Nanobody mutants against an antibiotic biosynthesis monooxygenase

The target is an antibiotic biosynthesis monooxygenase from Altererythrobacter sp. BO-6.

Target sequence: MLLIVGTVRLPAENMEAARPFMKRMADASRAEEGCVEYTYAEDVFDPGLIHVKELWVDQPALDRHFATQHLADWRQAWPSLSIGERNLRVYEVGEPRPT

Starting nanobody, numbered sequentially along the chain: QVQLVESGGALVQPGGSLRLSCAASGFTLSDFIARWYRQAPGKEREWVAGMYVKDGVASYEDSVKGRFTISRDDARNTVYLQMNSLKPEDTAVYYCNVDDDGSYWGQGTQVTVSS

A model of the two together, with the target as the first chain:
Amino acid sequence: MLLIVGTVRLPAENMEAARPFMKRMADASRAEEGCVEYTYAEDVFDPGLIHVKELWVDQPALDRHFATQHLADWRQAWPSLSIGERNLRVYEVGEPRPT
Amino acid sequence: QVQLVESGGALVQPGGSLRLSCAASGFTLSDFIARWYRQAPGKEREWVAGMYVKDGVASYEDSVKGRFTISRDDARNTVYLQMNSLKPEDTAVYYCNVDDDGSYWGQGTQVTVSS
């Protein structure tokens, strides 16, 4: 499985404008075959910092995700939202288990 | 100098076929996401297809699925859109887009499907 974690930054004043775009992106991504998790979360201490968590079953599923319309639509919105620094990393992980 | 050049747009009859090309210079396409968009007169630009160029995995807008195929030729640093079973509603200017940390656009190529 592939785990993606990291952050995306935008001006705090743009956060309300960004929410519908992030919701659309997350909802559409969760509907993809091979998407296990897709989450945006606001940092409680740093306004404008968004934590990103994604879990994909394999590399083909992640590669299909890159080719989707909803990703294209989301990235086309980045200039108007002043999406800035992105810092995402991919990890190969095993099957999840409860703790 | 980074450039994208679309070509292959033409006048075709309904039911016909056409292949569009998007040739890149100044960078290697295989590291990017390639997309086709189209814009009909008086309409907003709409997404048609996307491909992760490295492995050729593709996705399509519902109205073109089964009729259009995005592909690549790494040796020519080029992405294609094969359009079959063309309909009058496919009439538009077609744009190539390549996405990285910056977005690159071609100037477009006109496709006209005469009714």

Every structure here is a computed model, and every binding outcome is a prediction drawn from such models, not a measurement.

1. Problem: The binder's V57, in CDR2, rests against target D63 and R64. Does V57N confer improved recognition of the target? Solution: No, predicted recognition worsens greatly, and the mutant cannot be placed reliably on the target. A polar amide may be awkward to bury where valine fits. V57 stays.

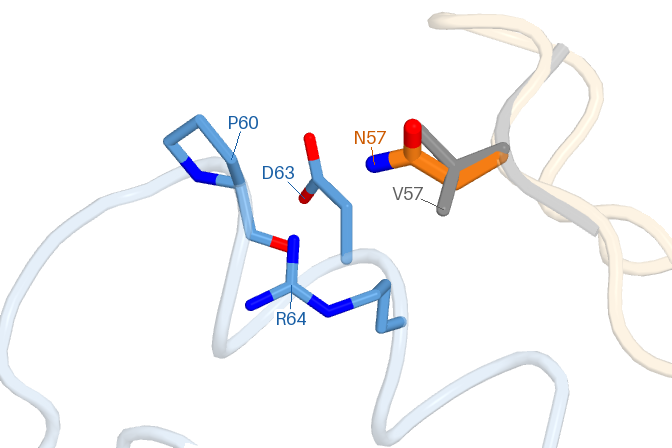
V57N laid onto the earlier pose near target P60, D63 and R64, with the old side chain gray, the new one orange and target residues blue. Dashes in these pictures mark polar contacts in a single prediction; the discussion ignores those that don't recur across predictions.

2. Problem: The binder's Y52 (CDR2) lies against target D63 and F66, while its N97 (CDR3) grazes target Q76. Indicate whether Y52Q+N97R raises, lowers or preserves binding. Solution: It lowers predicted binding sharply, leaving no dependable model of the complex. Losing the aromatic ring or adding a long cation could be responsible. Neither mutation is kept.

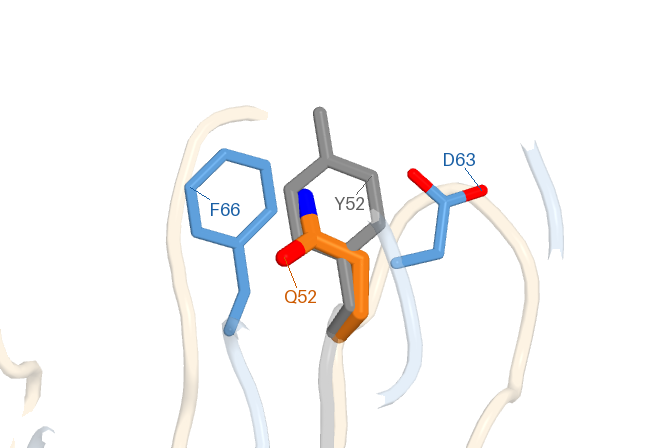
Y52Q overlaid on the earlier pose, with target D63 and F66.

3. Problem: The binder's S59, in CDR2, touches target A67. Would S59R bind less well than the best design so far? Solution: Yes, it is predicted to bind far less well, and its position on the target becomes uncertain. Arginine is probably too large for this spot, so serine remains.

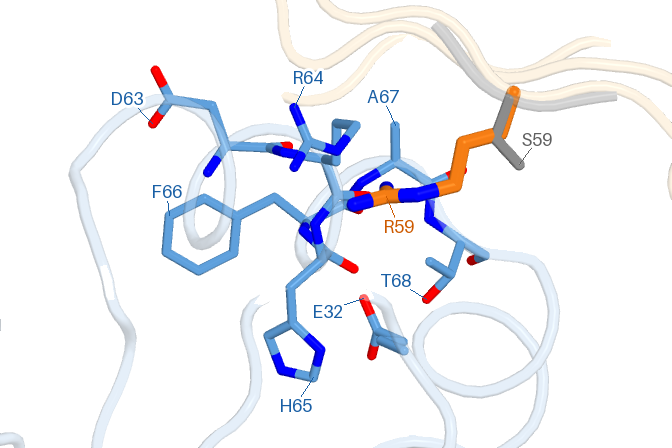
S59R overlaid on the earlier pose, with target residues including F66, A67 and T68.

4. Problem: The binder's D55, in CDR2, contacts target D63, another acidic residue. Assess whether D55S damages binding. Solution: It doesn't; predicted binding improves greatly. S55 keeps the contact and hydrogen-bonds to D63. The likely benefit is twofold: repulsion between carboxylates disappears, and a hydroxyl donor takes its place. This mutant becomes the best design so far.

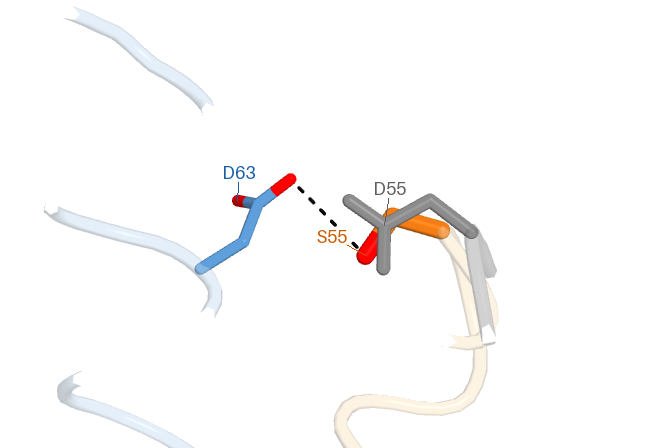
D55S beside target D63.

5. Problem: In the binder's CDR3, D99 forms a salt bridge with target R75, and G102 makes no lasting contact. Does D99E+G102N improve recognition? Solution: No; predicted recognition is essentially unaffected. E99 preserves the bridge and N102 stays clear of the target, suggesting that either acid can serve at position 99. A new salt bridge from binder D101 to target R86 brings no net gain, and the pair is not adopted.

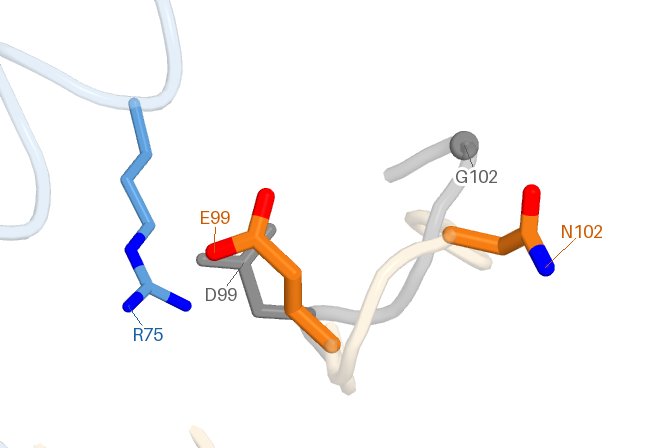
D99E+G102N, with target R75.

6. Problem: The binder's Y52 still meets target D63 and F66. Does Y52E raise, lower or preserve binding? Solution: It lowers predicted binding greatly, and no trustworthy arrangement emerges. Glutamate gives up the ring next to F66 and would bring negative charge toward D63, both plausible penalties. Y52 stays.

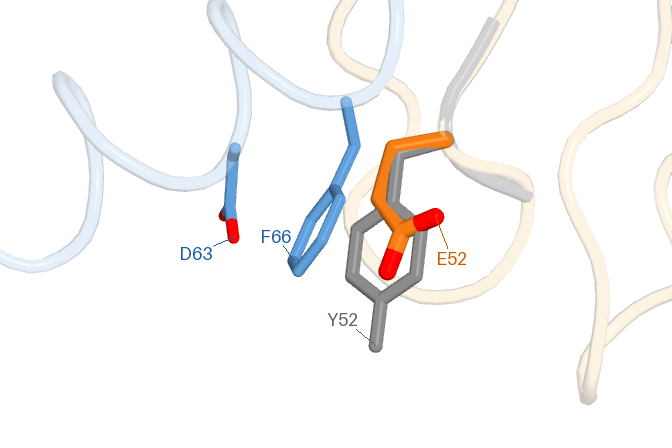
Y52E overlaid on the earlier pose, with target D63 and F66.

7. Problem: The binder's G50, in CDR2, only brushes target A67, and its Y52 contacts target D63 and F66. Would G50F+Y52F bind less well than the best design so far? Solution: Yes, far less well in the prediction, with no reliable docking. A ring replacing glycine may crowd the interface, or the tyrosine hydroxyl may matter; the pair cannot tell us which. Both are dropped.

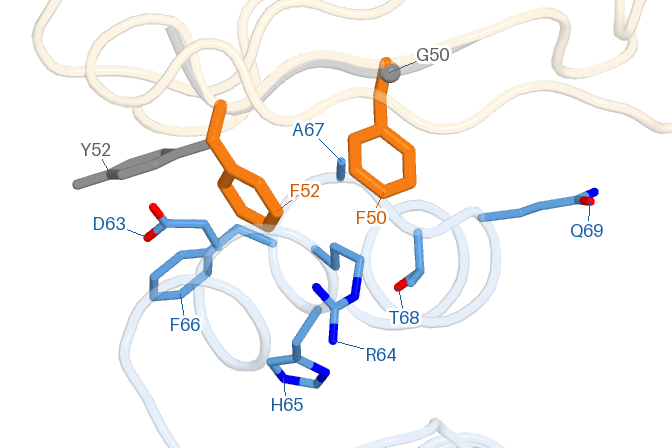
G50F+Y52F overlaid on the earlier pose, with target D63 through Q69.

8. Problem: The binder's S103, in CDR3, has no persistent contact with the target. Assess whether S103N damages binding. Solution: It doesn't; predicted binding is about the same. Asparagine makes no lasting contact either, which probably explains the indifference. The best design so far is unchanged.

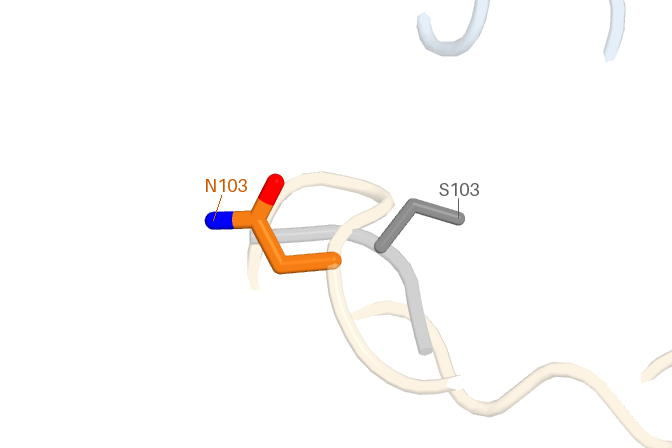
S103N, with no target residue near enough to draw.

9. Problem: The binder's R35, in CDR1, touches target A72 and sits near the similarly charged target R75. Its Y52 lies against target D63 and F66. Does R35L+Y52R confer improved recognition? Solution: No, predicted recognition is much worse, and the modelled complex is unreliable. Any relief of repulsion at position 35 may be masked by the loss of tyrosine. Neither mutation is retained.

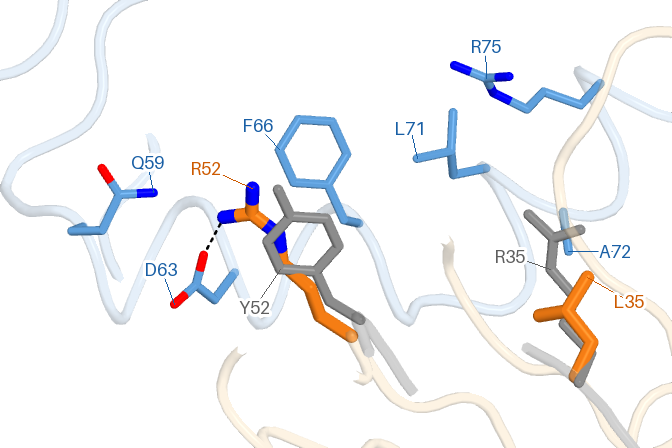
R35L+Y52R, with target residues including D63, F66, A72 and R75.

10. Problem: Now only the binder's Y52, the neighbor of target D63 and F66, is changed. Indicate whether Y52R raises, lowers or preserves binding. Solution: It lowers predicted binding steeply, again without a credible placement. Y52R alone could thus account for the previous result. Since both charges fare badly here, the fit of the ring probably matters more than pairing with D63. Tyrosine stays.

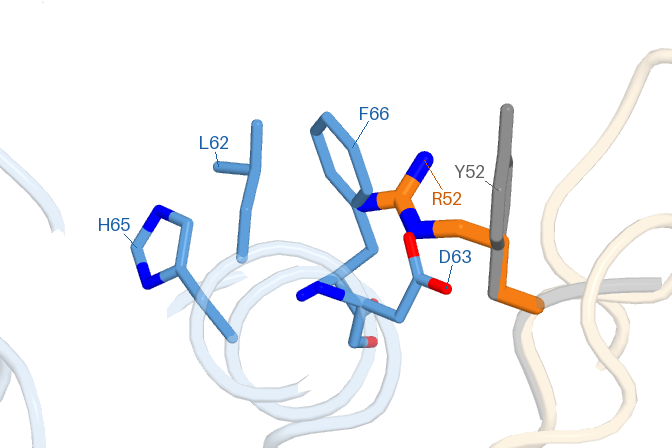
Y52R overlaid on the earlier pose, with target L62, D63, H65 and F66.

11. Problem: The binder's V57 leans on target D63 and R64, while its S103 stays off the target. Would V57A+S103N bind less well than the best design so far? Solution: No, it is predicted to bind better. A57 touches the same two residues, and N103 still has no regular partner. Because S103N alone was neutral, V57A probably supplies the gain. The contacts do not show why, though a smaller nonpolar group may fit more easily. Both mutations are carried forward.

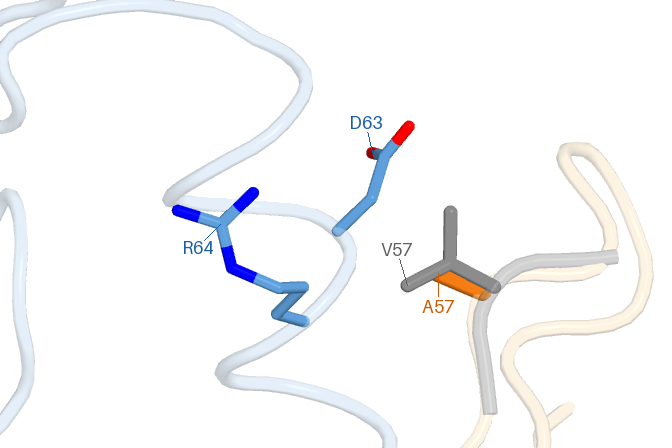
V57A beside target D63 and R64.

12. Problem: The binder's Y52 contacts target D63 and F66, and its A57 contacts target D63 and R64. Assess whether Y52I+A57S damages binding. Solution: It does; predicted binding suffers badly, and the binder's placement is in doubt. Branched isoleucine may be a poor substitute for a flat ring, and serine adds polarity at position 57. Their effects cannot be separated, and neither is kept.

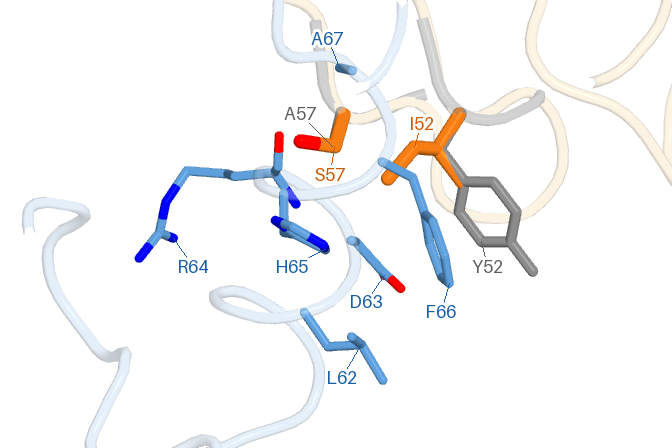
Y52I+A57S overlaid on the earlier pose, with target residues including D63, R64 and F66.

13. Problem: Neither the binder's L29 (CDR1) nor its N103 (CDR3) holds a contact with the target. Does L29S+N103Y confer improved recognition? Solution: Yes, predicted recognition improves. Y103 now lies against target R75, binder R35 is no longer close to that positive charge, and S29 remains out of contact. Aromatic rings often pair well with arginine, which offers a plausible explanation, but neither mutation is tested alone. This is now the best design so far.

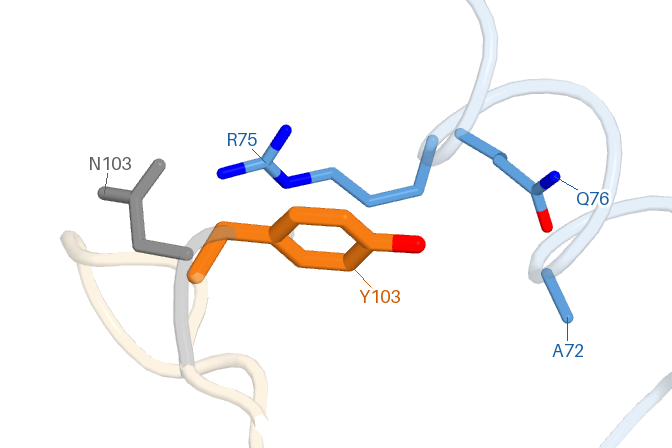
N103Y, with target A72, R75 and Q76.

14. Problem: The binder's S55 touches and hydrogen-bonds to target D63. Does S55I raise, lower or preserve binding? Solution: It lowers predicted binding greatly. I55 still touches D63 but cannot make the side-chain hydrogen bond. Binder A57 also loses contact with D63, while binder W47 gains one with target A72. Together with D55S, this suggests that D63 wants a small neutral donor here. S55 stays.

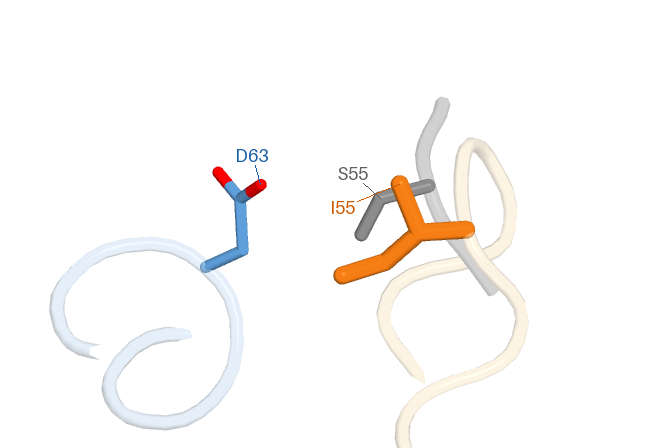
S55I beside target D63.

15. Problem: The binder's G50 lightly touches target A67, and its Y103 rests on target R75. Would G50N+Y103F bind less well than the best design so far? Solution: Yes, it is expected to bind far less well, with no convincing bound arrangement. As with G50F, there may be no room for a side chain, but the missing hydroxyl at position 103 could also contribute. Both are set aside.

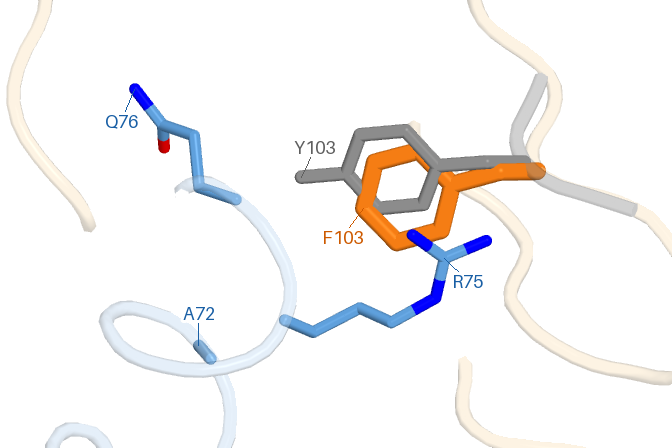
Y103F overlaid on the earlier pose, with target A72, R75 and Q76.

16. Problem: The binder's S59 now hydrogen-bonds to the backbone of target A67, and its D99 forms a salt bridge with target R75. Assess whether S59T+D99W damages binding. Solution: It does; predicted binding falls a long way. T59 keeps the hydrogen bond and presses against A67. W99 touches target R75 and W78, and binder Y103 gains a hydrogen bond to the backbone of target A72. The salt bridge is gone, however, which may outweigh these additions, though threonine's extra methyl could also cost something. The pair is dropped.

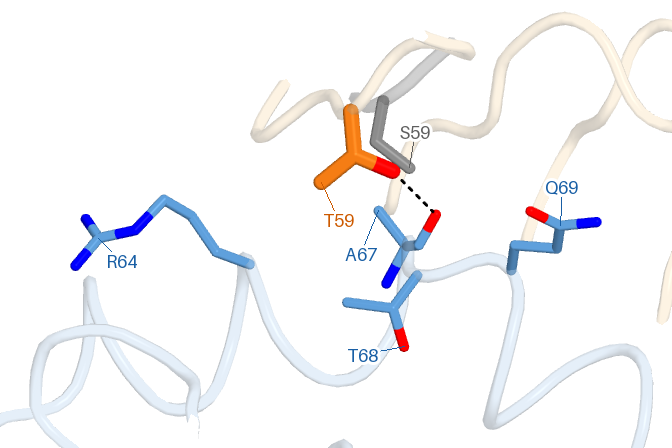
S59T, with target R64, A67, T68 and Q69.

17. Problem: The binder's S59 retains its hydrogen bond to the backbone of target A67. Does S59F confer improved recognition? Solution: No, predicted recognition worsens greatly. F59 finds no lasting contact and the binder moves on the target, costing S55 its hydrogen bond to target D63 and A57 its contact with that residue. As with arginine, bulk here probably dislodges CDR2. Serine stays.

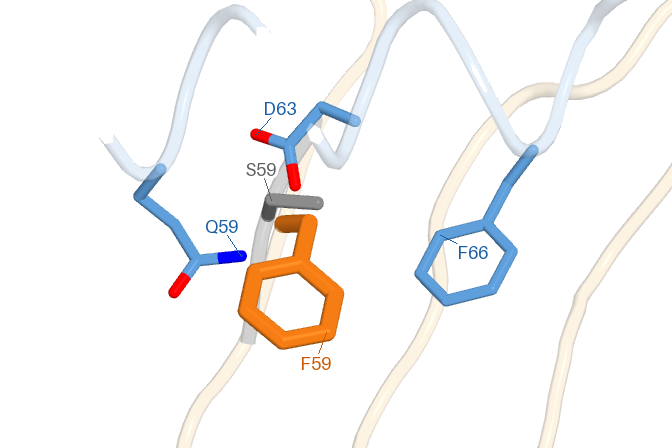
S59F, with the old binder laid onto the new pose and target Q59, D63 and F66 drawn.

The best design overall is mutant 13, which differs from the start by L29S+D55S+V57A+S103Y. It is predicted to bind far better than the starting nanobody, and its interface is modelled with confidence.

Final sequence: QVQLVESGGALVQPGGSLRLSCAASGFTSSDFIARWYRQAPGKEREWVAGMYVKSGAASYEDSVKGRFTISRDDARNTVYLQMNSLKPEDTAVYYCNVDDDGYYWGQGTQVTVSS

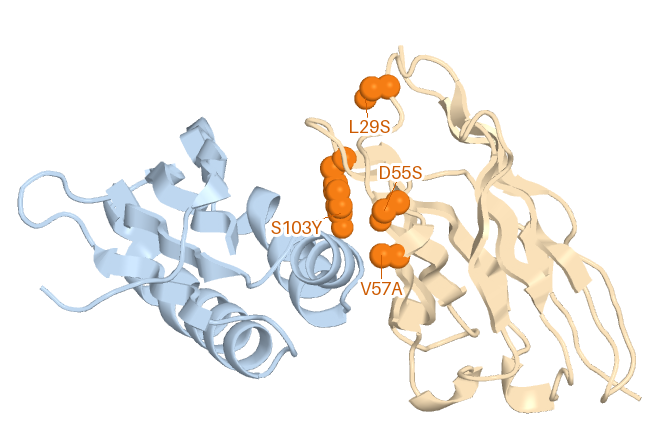
The final complex, with the target pale blue, the binder pale orange and the side chains that differ from the start as orange spheres.

What does this target want from a binder? The predictions favor a close fit to its largely helical surface from D63 to Q76. In CDR2, they favor a small hydrogen-bond donor at position 55 for target D63, a small nonpolar residue at 57 against target D63 and R64, and serine at 59 for the backbone of target A67. Tyrosine at 52, against target D63 and F66, outperforms every mutant that replaces it, although only glutamate and arginine are tested alone.

At target R75, the predictions favor an acid at binder position 99 and, less certainly, tyrosine at 103. Binder I33, R35, W47 and Y37 complete the interface, meeting target F66, A72, Q69 and Q76 respectively, the last through a hydrogen bond; none is varied by itself.

The predictions disfavor an acid or isoleucine at binder position 55, a charge at 52, asparagine at 57 and bulk at 59. Adding a side chain at 50 or removing the acid at 99 also looks risky, though that evidence comes only from paired mutations.